The target is an HTH luxR-type domain-containing protein from Alphaproteobacteria.

Target sequence: MSLEYLSALIAARSLEELWALHTRKMADFGFDRLIYGFTRFRAANSFGDRDDVIVLSNHSPEYVRNFVDKGLYKNAPMVRWAAKHVGTSSWRQVSERLARGELTPEELDVLKFNRGMGVVAGYTISFSEVSVRAKGAIGLTARPGLSQDDVERIWAKHGDVIQLMNDVMHLKVHNLPYAAQRPPLTPRQREVLEWVGDGKTTLDIATILGVTQATVEKHLRLARDALDVETTAQAVLKAWFQNQIFRANTP

Starting minibinder sequence: MRRRELRRKFLRILRRNRDNLGPFYDIFVRLGDEFFSSGDENVQEILYRFLRSFRDLFFSDEDLEELR

The predicted pose of the binder on its target:
Amino acid sequence: MSLEYLSALIAARSLEELWALHTRKMADFGFDRLIYGFTRFRAANSFGDRDDVIVLSNHSPEYVRNFVDKGLYKNAPMVRWAAKHVGTSSWRQVSERLARGELTPEELDVLKFNRGMGVVAGYTISFSEVSVRAKGAIGLTARPGLSQDDVERIWAKHGDVIQLMNDVMHLKVHNLPYAAQRPPLTPRQREVLEWVGDGKTTLDIATILGVTQATVEKHLRLARDALDVETTAQAVLKAWFQNQIFRANTP
Amino acid sequence: MRRRELRRKFLRILRRNRDNLGPFYDIFVRLGDEFFSSGDENVQEILYRFLRSFRDLFFSDEDLEELR
């Protein structure tokens, strides 16, 4: 057991530090290419809007462009499994579904792409979440030359520890800030959303800020546009999870 | 603080916050078990810092003070 490693994960202060530690440790077990996705804004049975997903990966840029940016992940068998389940799963289940004729043409395209990129053996972890809107998962890809049988042997020996390390890593992602890929809220938009989160009405906020109620409503509309949401409640929630605002009573 | 007393306080804090921790409760229990079984002399400081990083989500200042 690497307690020094778990202590380092606990102490990490940024996603970049966390990810660097985690990728190095997983490579020691034989998993040299990782892809992690996390969102607080999923729809049922999906990871939701790509722009709302934190993606951490040490796959090649070419892999990430196709799998993530071009959206192949939406048709990946193990991503679909992770959206519907909690727990761990061997990638052997994909081969079993293939043998039973259960993969869609779109899933077969992803399988073919993955094999062409050397992504052939591994394990997936779908994390437990505190919210039905949240979903996190990680794919652990075995280094070249390892078969799925080799991965099963690694997991039989080390799977409990690997899962704990991934659970701690995922828990830290909940507590570390991440940069939104959208433009940040302006200071006034942030301030207005913070007052809404404190339960203030637009009239209250107008009085507090010394502006008109119409001006407050304009800031809220612009904040919704900046966050790409439809309601002010959604804007408060999304801004809070993106660390663009804080809860009122949080020091 | 003696290790047995530290472990009792740690587990009491987790149980007190079980509803808020939800599925993460078992992760905190397992992590504690790893550190307490290790014999690491810094376990109190490590666990204090770990819980403190979540004080706005799961743990109160009173909870954290129990580990000091």

All structures and binding effects described here come from computation, not experiment.

Trial 1 introduces p.Phe54Val into the binder and scores below the starting design, which remains the parent sequence. Phe54, in helix 3, rests against target Leu171 and Asn175. The variant cannot be placed reliably on the target, perhaps because valine is too short to reach this surface.

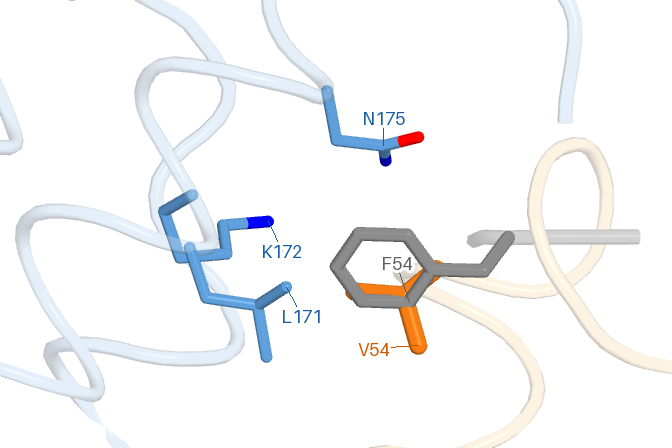
Binder p.Phe54Val, with the old side chain in gray, the new one in orange, and target Leu171, Lys172 and Asn175 in blue. In every panel, a dashed line is a polar contact in that particular model; a bond that most other predictions lack is treated as absent in the text.

In trial 2, p.Phe35Ile scores about level with the parent sequence and is not kept. Phe35, in helix 2, covers target Leu3, Leu6 and Ile10; isoleucine retains the leucines but loses Ile10. New contacts elsewhere, including binder Leu31 with target Val168, may compensate.

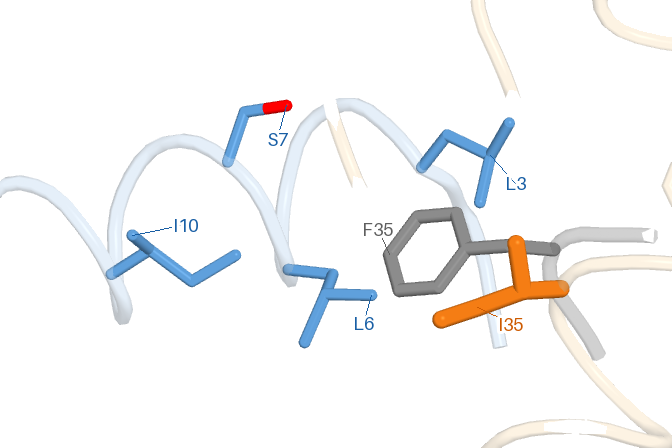
Binder p.Phe35Ile beside target Leu3, Leu6, Ser7 and Ile10.

Trial 3, p.Ile27Ser + p.Arg30Tyr + p.Asp56Ser, is expected to hurt greatly. In helix 2, Ile27 lies against target Asp167 and Leu171, while Arg30 meets target Leu164 and hydrogen-bonds to the Asp160 backbone. Binder loop residue Asp56 has no stable contact. No dependable pose emerges; lost helix 2 interactions are a plausible cause, but no mutation is isolated.

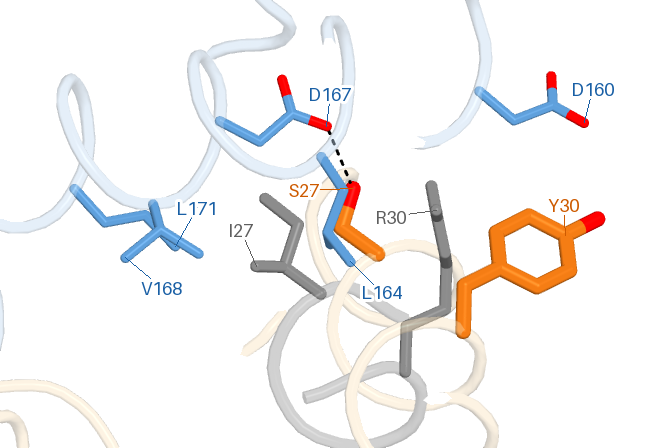
Binder p.Ile27Ser + p.Arg30Tyr with target Asp160, Leu164, Asp167 and Leu171.

Trial 4, p.Phe28Met + p.Ser38Glu + p.Leu57Tyr, is expected to help and becomes the parent sequence. In helix 2, Met28 preserves the hydrophobic contact with target Leu171, and Glu38 only grazes target Leu3, where serine had packed. Loop residue Tyr57 loses leucine's marginal contact with target Asn175, while binder Glu34 gains target Leu6. These small shifts do not clearly explain the gain.

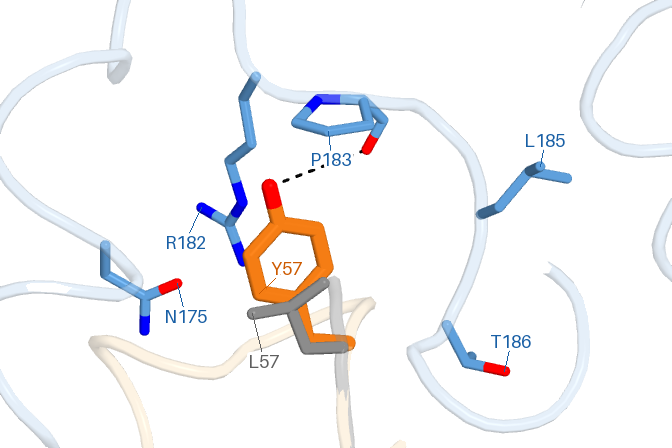
Binder p.Leu57Tyr near target Asn175, Arg182 and Pro183, with the old binder laid onto the new pose.

With p.Phe35Thr + p.Ile46Phe + p.Phe50Trp, trial 5 scores below the parent sequence. Binder Phe35, Phe50 and, marginally, Ile46 converge on target Ile10, with Phe50 also reaching Leu171. The variant's placement is uncertain. A small polar residue in helix 2 and bulkier rings in helix 3 may fit this hydrophobic patch poorly, although their effects cannot be separated.

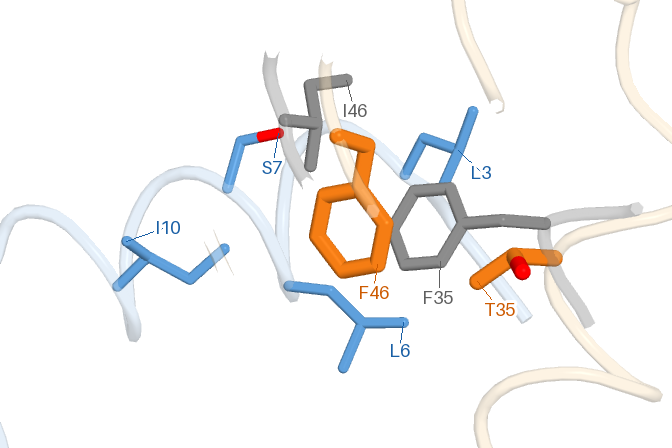
Binder p.Phe35Thr + p.Ile46Phe with target Leu3, Leu6, Ser7 and Ile10.

In trial 6, p.Tyr57Met scores above the parent sequence and is carried forward. Tyrosine has no persistent partner, whereas methionine settles against target Asn175. Its flexible, unbranched side chain probably reaches the target from this loop more easily than a rigid ring.

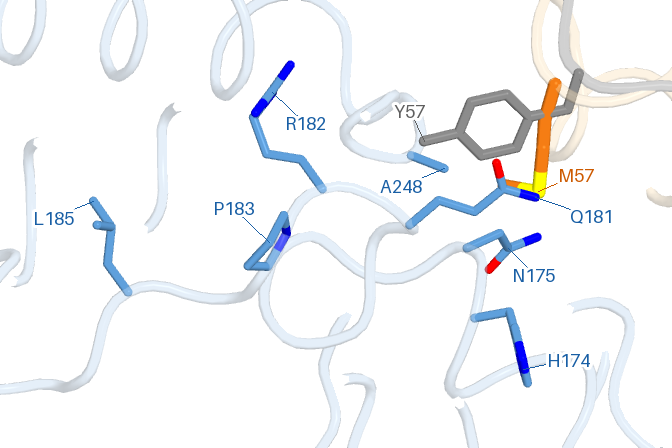
Binder p.Tyr57Met near target His174, Asn175, Gln181 and Arg182.

The mutation in trial 7, p.Leu21Arg, is expected to hurt severely. Leu21, in helix 1, only brushes target Val130, yet the arginine variant has no reliable pose. So slight a contact explains little; the charge might instead disturb the binder's own packing.

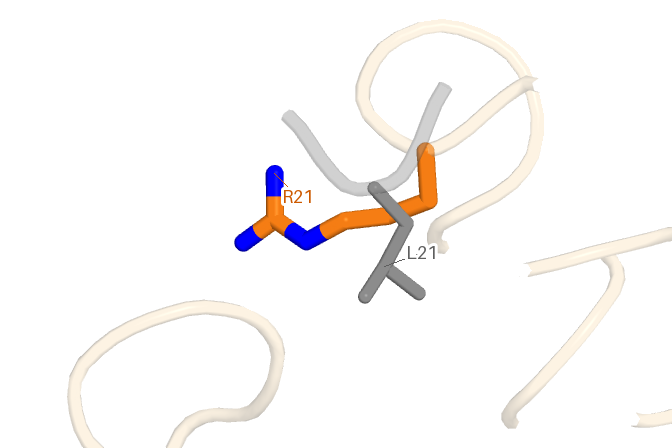
Binder p.Leu21Arg, with no target residue close enough to be drawn.

Trial 8, p.Phe24Tyr, is expected to make little difference and is not retained. Phe24, in helix 2, sits among target Val130, Leu171 and His174. Tyrosine keeps these partners and adds hydrogen bonds to target Glu129 and His174. Losses elsewhere, including binder Met28 with target Leu171, and the cost of desolvating a hydroxyl may cancel the benefit.

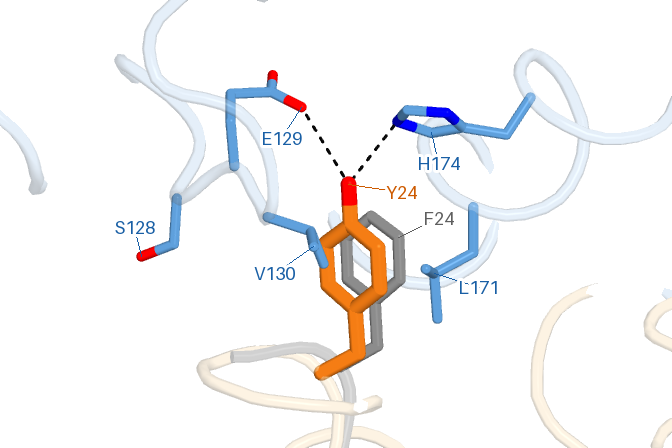
Binder p.Phe24Tyr among target Glu129, Val130, Leu171 and His174.

In trial 9, p.Asp40Gln scores far below the parent sequence. The loop aspartate has no lasting target contact, and glutamine merely skims target Leu3. The contacts do not account for the drop, which might reflect a role for aspartate in shaping the loop.

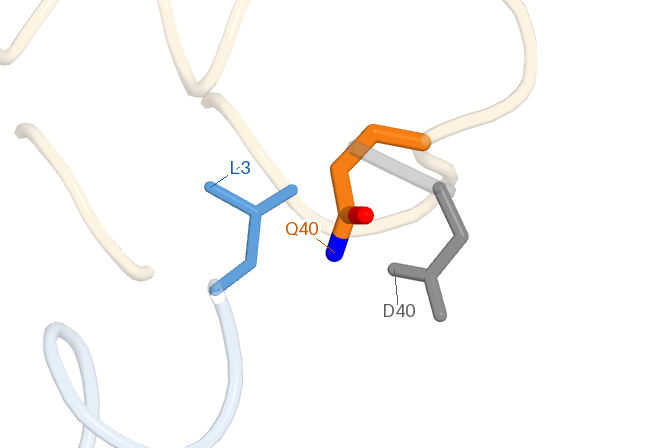
Binder p.Asp40Gln beside target Leu3.

Trial 10 combines p.Ile27Val + p.Val43Ile + p.Ser53Ala and is expected to hurt greatly. Val27 still meets target Asp167. In helix 3, position 43 still lacks a stable partner, and Ala53 keeps the backbone hydrogen bond to target Asn175. Contacts elsewhere are both gained and lost, leaving no evident cause.

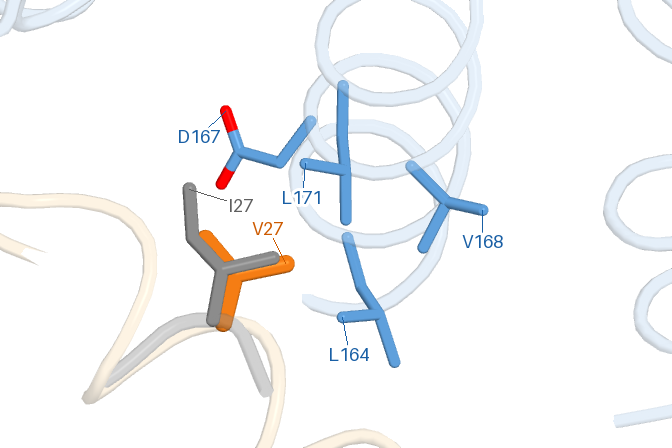
Binder p.Ile27Val with target Leu164, Asp167, Val168 and Leu171.

Trial 11, p.Leu21Ile, scores below the parent sequence. Both side chains make only glancing contact with target Val130, so the interface offers no explanation. Together with the arginine result, this suggests that leucine's shape matters, possibly within the binder's fold.

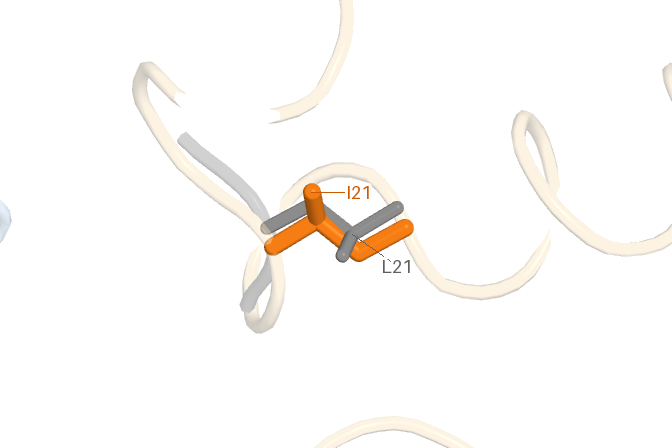
Binder p.Leu21Ile, with the old binder laid onto the new pose and no target residue near enough to draw.

In trial 12, p.Ile27Val alone is expected to help, and it joins the parent sequence. Valine keeps target Asp167 and adds Val168. Binder Arg30 gains a salt bridge to target Asp167, and binder Phe24 and Phe50 reach target His170 and Lys172, respectively, although binder Leu31 loses target Ile10. The smaller side chain may let helix 2 seat more closely. The loss in trial 10 therefore appears to involve one or both accompanying mutations.

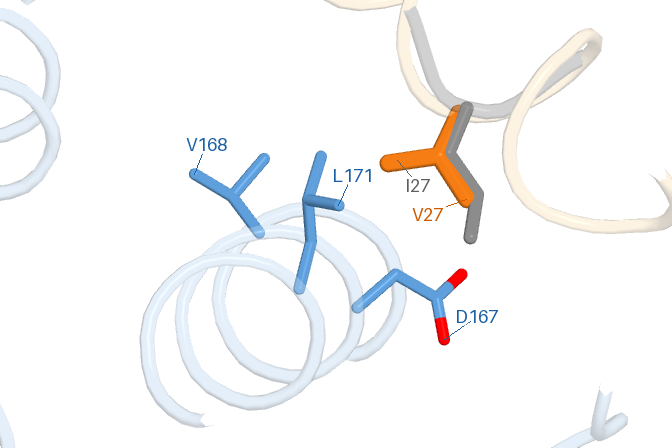
Binder p.Ile27Val beside target Asp167, Val168 and Leu171.

Trial 13, p.Leu31Ile + p.Glu34Tyr + p.Gln44Asp, scores far below the parent sequence. In helix 2, Leu31 touches target Leu6, and Glu34 lies against target Met1, Leu6 and Leu164; Gln44, in helix 3, has no regular partner. The variant cannot be positioned with confidence. Altered branching and added bulk near target Leu6 could be responsible, but individual effects are unresolved.

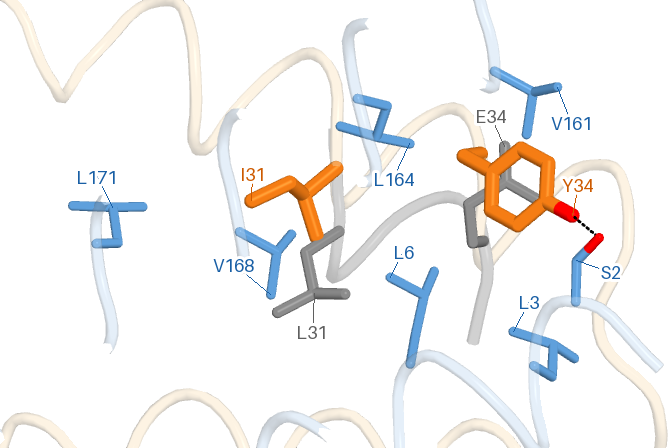
Binder p.Leu31Ile + p.Glu34Tyr with target Leu3, Leu6, Leu164 and Val168.

In trial 14, p.Glu34Leu is expected to hurt. Leucine trades glutamate's contacts with target Met1, Leu6 and Leu164 for Leu3, while binder Phe35 loses target Ser7 and binder Phe50 loses target Lys172. Glutamate may suit this position because its methylenes can pack while its charged tip stays solvated.

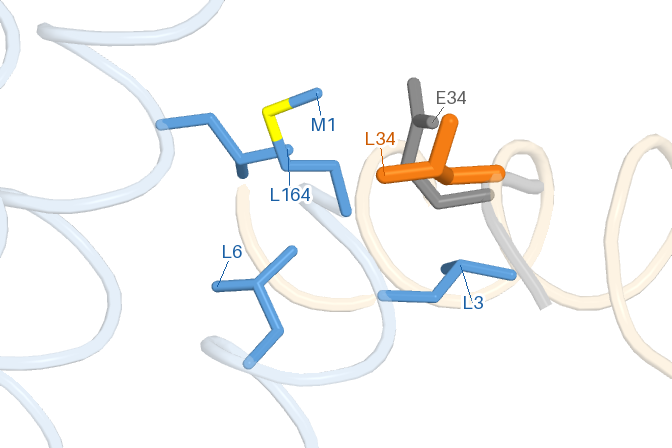
Binder p.Glu34Leu among target Met1, Leu3, Leu6 and Leu164.

Trial 15 repeats p.Phe24Tyr, now alongside Val27, and scores far below the parent sequence. Tyrosine again hydrogen-bonds to target Glu129 and His174, but loses packing against His170 and His174. Binder Val27 also loses target Val168, and the Arg30 salt bridge disappears. The hydroxyl seems incompatible with the seating that Val27 allows, which would explain why a previously neutral mutation becomes costly.

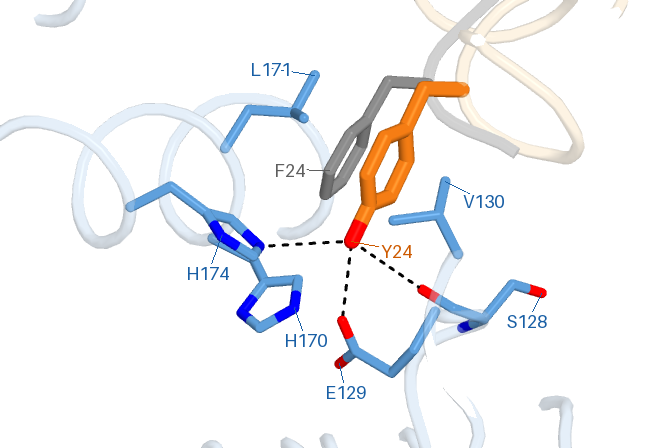
Binder p.Phe24Tyr with target Glu129, Val130, His170, Leu171 and His174.

The p.Phe35Tyr mutation of trial 16 is expected to hurt. Phenylalanine spans target Leu3, Leu6, Ser7 and Ile10, whereas tyrosine packs only against Leu3 and hydrogen-bonds to Ser7, including its backbone. The polar bonds apparently do not repay the lost hydrophobic coverage.

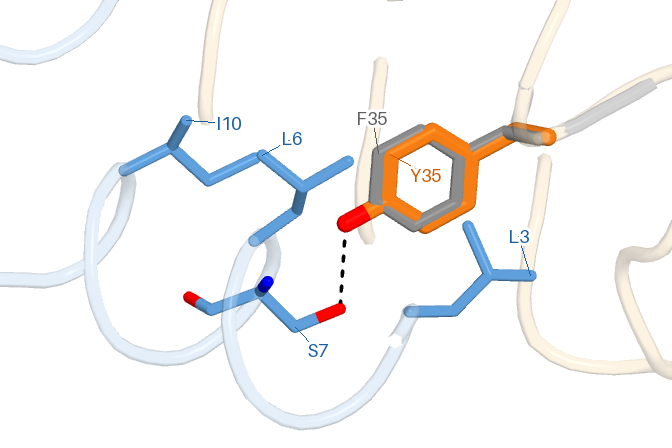
Binder p.Phe35Tyr beside target Leu3, Leu6, Ser7 and Ile10.

In trial 17, p.Phe24Asn scores below the parent sequence. Asparagine retains target Leu171 but gives up Val130, His170 and His174, and binder Ser53 loses a hydrogen bond to target Asn175. A small amide probably cannot fill the space occupied by the ring.

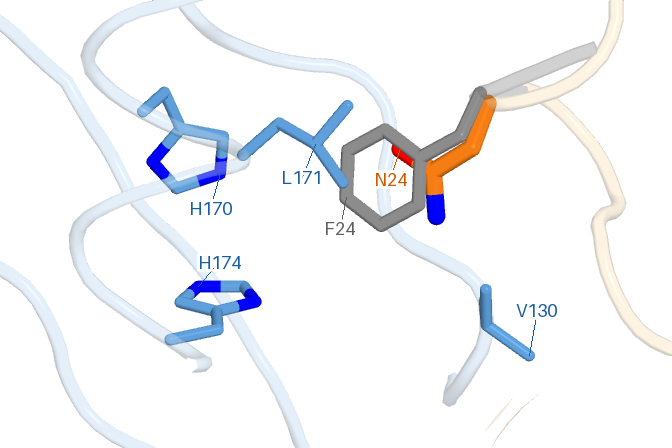
Binder p.Phe24Asn among target Val130, His170, Leu171 and His174.

The best design is that of trial 12, which differs from the start by p.Ile27Val + p.Phe28Met + p.Ser38Glu + p.Leu57Met. It scores far above the starting design, and its interface is predicted with confidence.

Final sequence: MRRRELRRKFLRILRRNRDNLGPFYDVMVRLGDEFFSEGDENVQEILYRFLRSFRDMFFSDEDLEELR

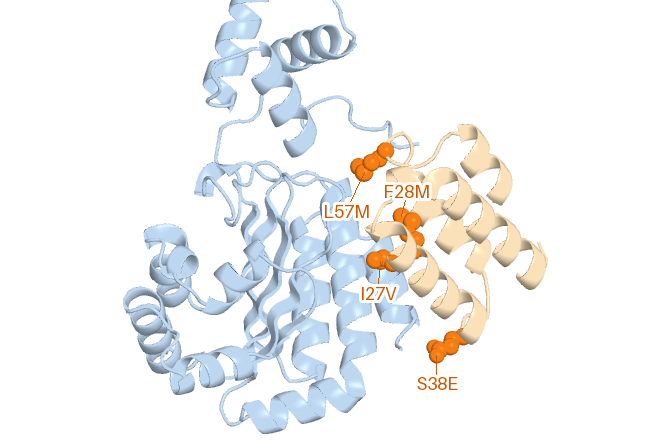
The final complex, with the target in pale blue, the binder in pale orange and side chains that differ from the start as orange spheres.

The predictions favor a largely hydrophobic face on binder helices 2 and 3. Phenylalanine suits position 24, against target Val130, His170, Leu171 and His174; position 35, over target Leu3, Leu6 and Ile10, where isoleucine is also tolerated in the starting design; and position 54, against target Leu171 and Asn175. Binder Met28, Leu31 and Phe50 extend this face, although none is tested alone. A compact valine is preferred at 27, with binder Arg30 pairing with target Asp167, as are glutamate over leucine at 34 and methionine over tyrosine at 57.

The predictions disfavor small replacements for the rings at 24 and 54, and tyrosines at 24 or 35 that gain hydrogen bonds at the expense of packing. They also favor retaining binder Leu21 and Asp40, even though these residues make little or no contact with the target.